# Reading a minibinder interface on orotate phosphoribosyltransferase

Our target is a bacterial orotate phosphoribosyltransferase: MLMLEREKLARLIKKRSLKVADEPVFKLSSGKLSRYYVDLKQITFDPEGDYLIGKAMYELVKEFNPDACGGLTLGADPIAYAIAFVSLMDSNPIKPFVVRKEPKGHGMKRQIEGLLNPGERVAVLEDVVTTGSSALKAVKACREYGLEVIGVFAVVDREEGGRENIEKEGIPLYSLFKLSELL

We start from this 71-residue minibinder: HRLFDRDRDGRLSRKELKALFKLFRAFFIRHHADILDDDEGADEEEREEIKELIKNMSRLFEFVLEEMERQ

Predicted complex (target, then binder):
């Protein structure tokens, strides 16, 4: 059953979120050119698609018993809330949160939005990991707030160095898919 | 810290689940509305993306509520 749901999600990602070119023509956030374009918002900005992603990510994240999940706005936001709602239906609440790109107001406490207390254990979310810089920015904000970061959890790992960069900081990366699995 | 007490079998009641759902929904709406009101928070393109996100998440909220009622 989980294998069938994973295959359904893979097909959806290939259909809606993945484009493949013969030559490296897609500019990545790193500045490099790639043959592969991945934009998960084509799924996460759709209620049914976001719900499917939320179910899959919840099954991954719940094994680590986090208190909360969230990431850098905006890509992580629909995923964090979809996980949170699925967790409620499983009677295993996981709180959603959002990390602002810039702190608001005074101090670092305003960079994280959610019902979180120092010492809580959190899963940092990404829709797509390329270099890992967005994930590490969220990790930094969580740690400065006093949270324990369990890991980074992504829908797609592009295999463009992000895993290595994140793991260098002592943080595991988990993903539903590697880009190579979707090709 | 738990937000609510569970019943004797360790499960949240439907009333508690709906309360948590409404609380999470309220946080989502407040946070993203606050970003839209912040003069220094987002440029025009980012503001349009946030509006689209709010619209689609509102539809997700309705979808989840219907699923909770079915179960």
């Amino acid at each position: 059953m989980l294998m069938l749901e994973r295959e359904k999600l893979a097909r959806l990602i290939k259909k809606r979120s993945l484009k493949v070119a013969d030559e490296p023509v897609f500019k990545l956030s790193s500045g490099k050119l790639s043959r592969y374009y991945v934009d998960l918002k084509q799924i996460t900005f759709d209620p049914e698609g976001d719900y499917l992603i939320g179910k899959a990510m919840y099954e991954l994240v719940k094994e680590f018993n986090p208190d909360a999940c969230g990431g850098l706005t905006l890509g992580a936001d629909p995923i964090a809330y979809a996980i949170a709602f699925v967790s409620l239906m499983d009677s295993n609440p996981i709180k959603p949160f959002v990390v602002r790109k810039e702190p608001k107001g005074h101090g670092m406490k305003r960079q994280i939005e959610g019902l979180l207390n120092p010492g809580e254990r959190v899963a940092v979310l990404e829709d797509v990991v390329t270099t890992g810089s967005s994930a590490l920015k969220a990790v930094k904000a969580c740690r400065e707030y006093g949270l324990e970061v369990i890991g980074v959890f992504a829908v797609v790992d592009r295999e463009e160095g992000g895993r290595e960069n994140i793991e260098k900081e002592g943080i595991p990366l988990y993903s539903l898919f590697k880009l190579s699995e979707l090709l | 810290h738990r937000l609510f007490d569970r019943d004797r079998d360790g499960r949240l009641s439907r009333k508690e689940l709906k309360a948590l759902f409404k609380l999470f929904r309220a946080f989502f709406i407040r946070h993203h509305a606050d970003i839209l009101d912040d003069d220094e928070g987002a440029d025009e393109e980012e503001r349009e993306e946030i509006k689209e996100l709010i619209k689609n998440m509102s539809r997700l909220f309705e979808f989840v509520l219907e699923e909770m009622e079915r179960q």

Let's look at the site. The binder's two helices lie against a target helix presenting Y81, A84, F85, L88 and M89. Binder helix 1 also reaches the target loop around P93 and P96, while helix 2 runs past the target's F45, P47 and Y51. Every structure and effect we discuss comes from a prediction model, with no binding measured.

## 1. F28H

We begin in helix 1 with F28H, which is predicted to be strongly deleterious. The phenylalanine rests against target Y81. Histidine keeps that contact and adds target P96, so the contacts alone don't explain the loss. Perhaps a smaller, more polar ring suits this hydrophobic spot poorly. We keep F28.

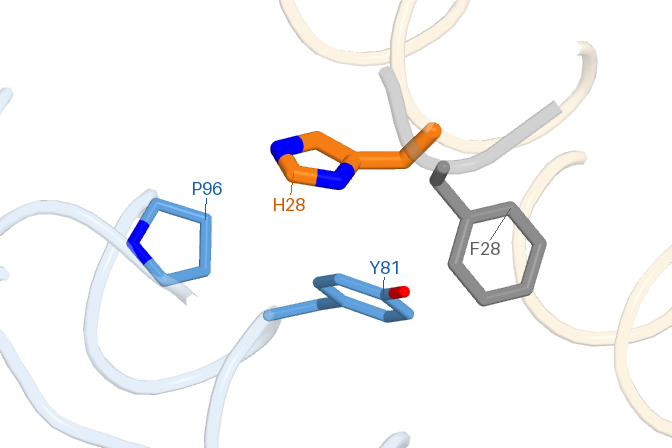
F28H beside target Y81 and P96, with the old side chain in gray, the new one in orange and target residues in blue. Throughout, dashed lines are the polar contacts of just the one model drawn; the text goes by what most predictions agree on, which may be fewer bonds.

## 2. Q71R

Q71R, at the binder's C-terminus, is predicted to be neutral. Glutamine and arginine both merely graze target M89, which suggests that an added charge has little to act on here. A few contacts shift elsewhere, and the starting sequence remains our working design.

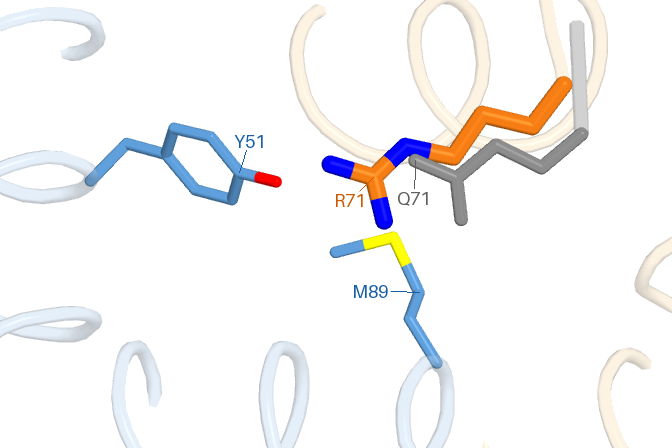
Q71R, shown with target Y51 and M89.

## 3. L60W

With L60W in helix 2, the variant is much less likely to bind, by the model. Leucine fits among target P47, Y51 and A82. Tryptophan hydrogen-bonds to the P47 backbone and reaches Y81 and F85, but gives up Y51. Its bulk may be hard to accommodate where the helices meet, whatever new contacts it makes. L60 stays.

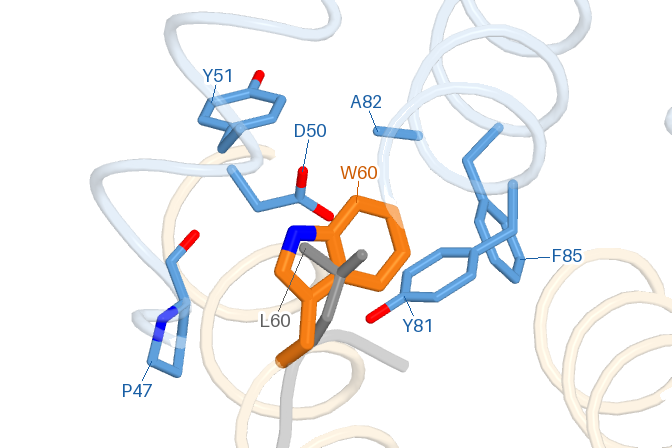
L60W among target P47, D50, Y51, Y81, A82 and F85.

## 4. F63L

One turn along helix 2, F63L is predicted to be beneficial. The phenylalanine touches target Y51, and leucine touches both Y51 and E48. Helix 1 adjusts too, with binder L12 nearby meeting target L88 and binder F24 forming a backbone hydrogen bond with target Y81, although the salt bridge from binder E46 to target K101 drops out. Plausibly, the smaller side chain lets the binder settle more comfortably. We carry F63L into the working design.

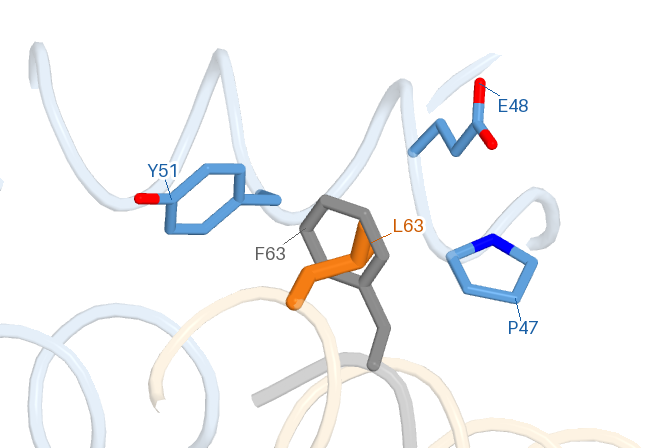
F63L next to target P47, E48 and Y51.

## 5. F21L

The same exchange in helix 1, F21L, is predicted to be tolerated, with no clear gain. The ring lies on target F85, and leucine keeps that partner while adding L88. Apparently an aliphatic side chain can cover this patch about as well as an aromatic one. The working design retains F21.

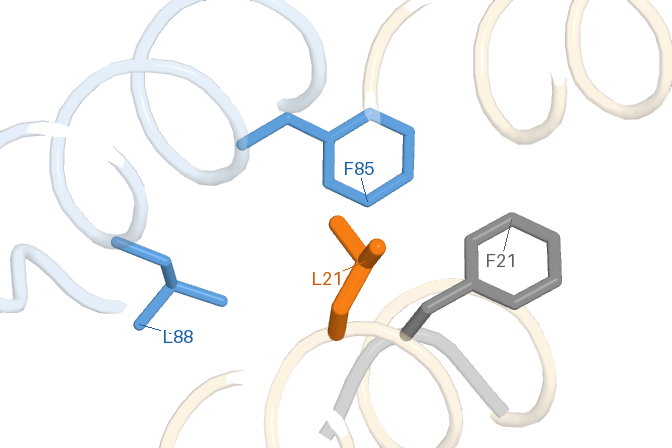
F21L with target F85 and L88.

## 6. E67L

Near the end of helix 2, E67L is neither favored nor disfavored by the calculation. Both side chains lie against target Y51 and M89. Glutamate's methylene groups may already supply the nonpolar contact this edge of the site can use, so we leave E67 in place.

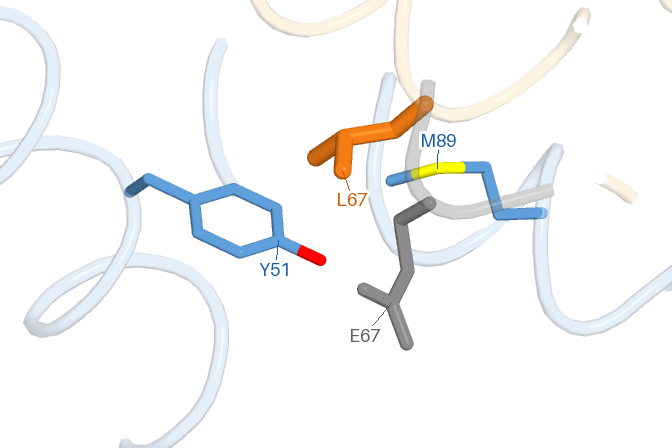
E67L near target Y51 and M89, with the earlier binder superimposed on the new pose.

## 7. F21D

Back in helix 1, F21D brings a large predicted loss. Aspartate trades the packing against target F85 for a hydrogen bond to Y81, and binder F24 loses its hold on target A84 and L88. Taking a carboxylate out of water is costly, and a hydrogen bond probably cannot repay that on such a greasy surface. We set this variant aside.

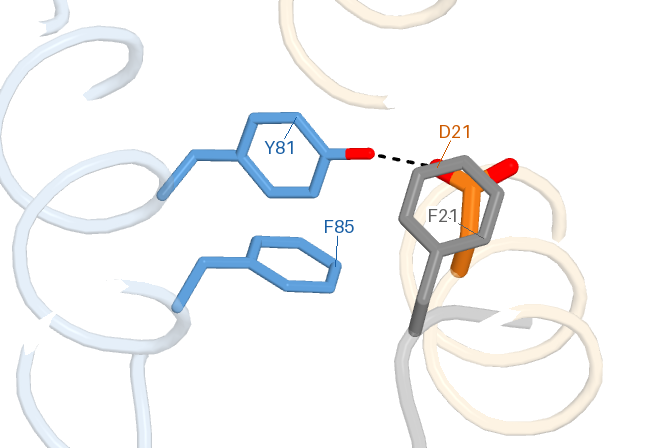
F21D alongside target Y81 and F85.

## 8. F61L

F61L, in helix 2, makes the design more likely to bind, by the model. Phenylalanine only brushes target F85, whereas leucine packs against it. Meanwhile binder L12 and L20 pick up target P93 and binder F21 reaches target L88, though binder F24 lets go of target Y81.

Notice that the smaller residue makes the fuller contact. One reading is that it eases the fit of both helices around F85. Our working design is now F63L+F61L.

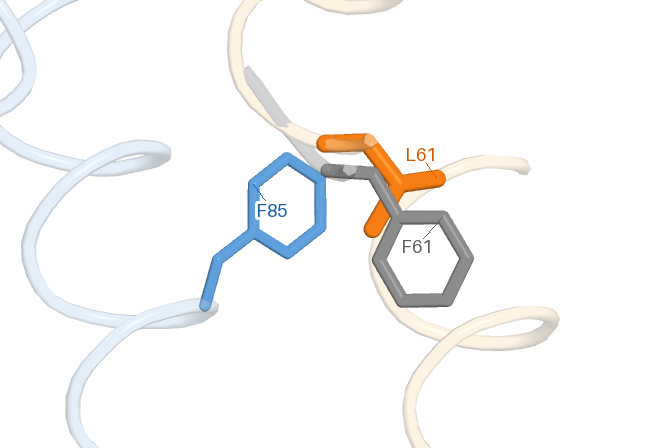
F61L beside target F85.

## 9. F21E

F21E is predicted to be severely damaging. In the working design, F21 spans target F85 and L88. Glutamate finds no lasting partner, and the binder shifts on the target, with its L12 and L20 leaving target P93. As with aspartate, the likely problem is a charge replacing hydrophobic cover, and the extra methylene offers no rescue. We keep the phenylalanine.

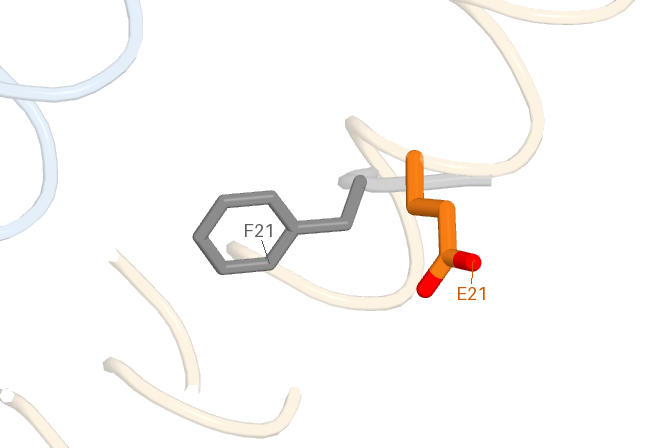
F21E, with the earlier binder overlaid on the new pose and no target residue near enough to draw.

## 10. L20Y

Next door in helix 1, L20Y is strongly disfavored by the calculation. Leucine sits between target L88 and P93. Tyrosine keeps L88 but exchanges P93 for P96, and binder F21 and F24 both lose contact with target L88. The long, rigid ring seems to disturb its neighbors' packing, and L20 stays.

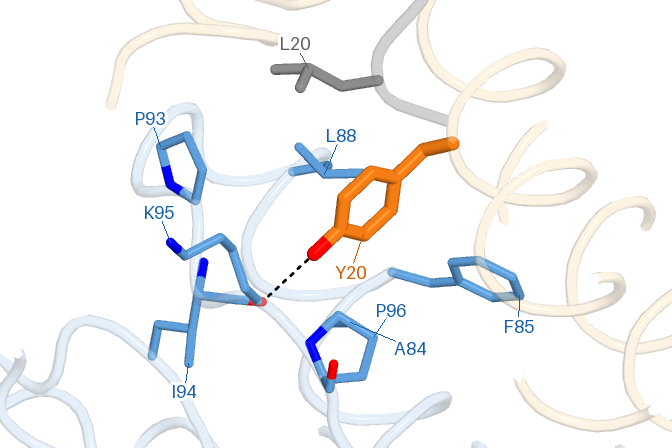
L20Y amid target A84, F85, L88 and the loop from P93 to P96.

## 11. L17E

One turn earlier, L17E leaves the variant far less likely to bind, by the model. Leucine leans on target L88, while glutamate hydrogen-bonds to S91 instead. Binder L20 and F24 also lose contacts along the target's P93 to K95 stretch. Again, a polar bond appears to be a poor replacement for nonpolar packing. We retain L17.

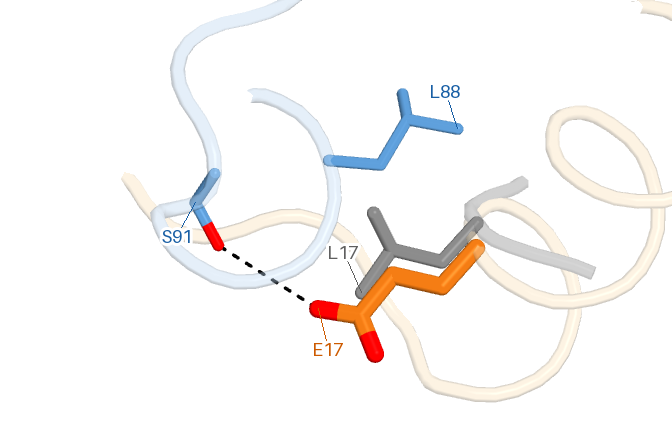
L17E with target L88 and S91.

## 12. F28N

For F28N, the predicted loss is large. By now the helix 1 phenylalanine touches target D77, A80, Y81 and P96, and asparagine holds none of them steadily. Together with the histidine result, this suggests that the position needs a sizeable hydrophobic group. The working design is unchanged.

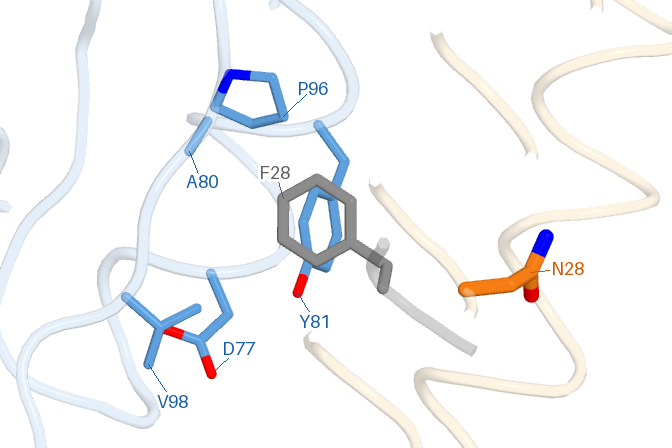
F28N among target D77, A80, Y81, P96 and V98.

## 13. F21W

F21W is predicted to be highly deleterious. Tryptophan keeps target F85 but loses L88, and binder L12 and L20 come away from target P93. Recall that leucine is tolerated here and both acids are damaging. We can infer that position 21 needs a nonpolar side chain of limited size, and we stay with F21.

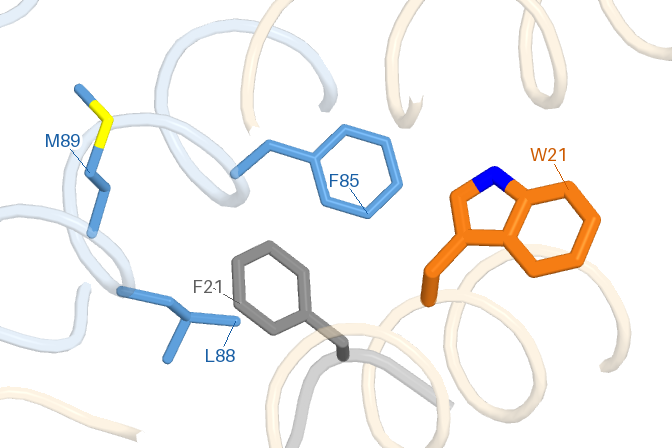
F21W near target F85, L88 and M89.

## 14. M57P

In the middle of helix 2, M57P is heavily disfavored by the calculation. Methionine lies across target Y81 and F85. With proline, the model cannot place the binder reliably, so we have no new contacts to read. Proline lacks the backbone NH that a helix uses for hydrogen bonding, and it probably distorts this one. We keep M57.

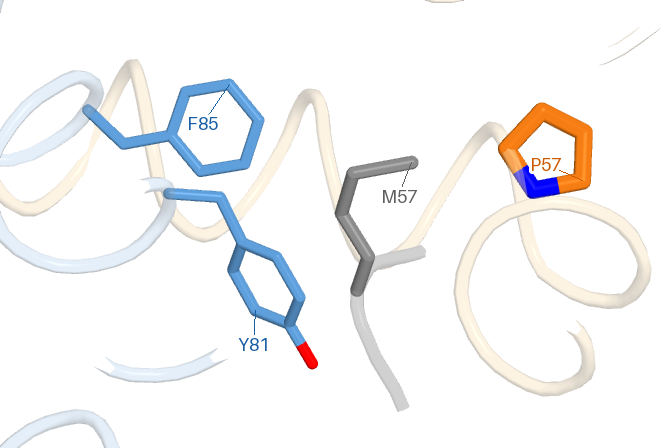
M57P with target Y81 and F85, the variant superimposed on the earlier design's pose.

## 15. E46W

Toward the start of helix 2, E46W is predicted to be neutral. Glutamate forms a salt bridge with target K101 in the working design, whereas tryptophan rests on target L74. The two interactions may roughly cancel, or this peripheral position may matter little. We don't carry the substitution forward.

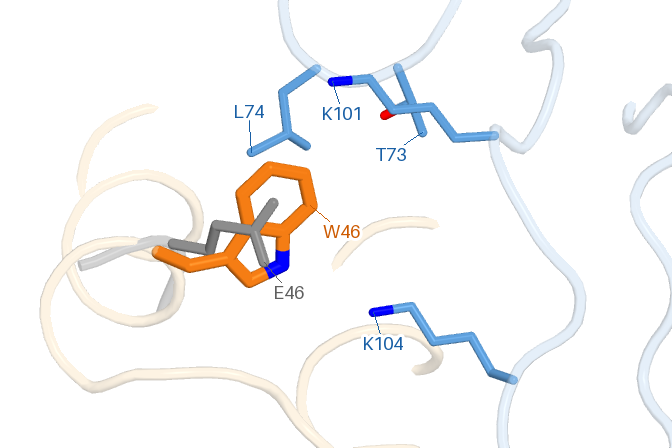
E46W beside target T73, L74, K101 and K104.

## What this target wants from a binder

The best design overall is F61L+F63L, far more likely to bind than our starting point, by the model, and with a confidently predicted interface. Here is its sequence: HRLFDRDRDGRLSRKELKALFKLFRAFFIRHHADILDDDEGADEEEREEIKELIKNMSRLLELVLEEMERQ

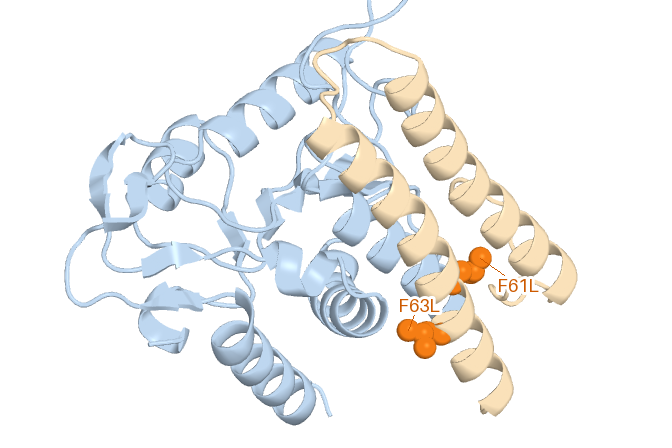
The whole final complex, with the target in pale blue, the binder in pale orange and the F61L+F63L side chains as orange spheres.

The predictions favor well-fitted hydrophobic cover over the target's Y81, F85 and L88 and the adjoining loop. On binder helix 1, that means leucines at 17 and 20, phenylalanine or leucine at 21, and phenylalanine at 28. Binder F24 is also extensively engaged, though no variant tests it.

On helix 2, they favor keeping M57 and L60 and placing leucine rather than phenylalanine at 61 and 63, facing target F85 and Y51 respectively. Modelled polar contacts flank this core, including binder H31 with target T73, D77 and E113, and binder E49 with target K41, but their contribution is untested. Binder positions 46, 67 and 71 each tolerate the one substitution tried.

The predictions argue against acids at 17 or 21, smaller polar residues at 28, bulkier rings at 20, 21 or 60, and proline at 57. At the center of this interface, they reward a nonpolar side chain that fits over one that is simply bigger.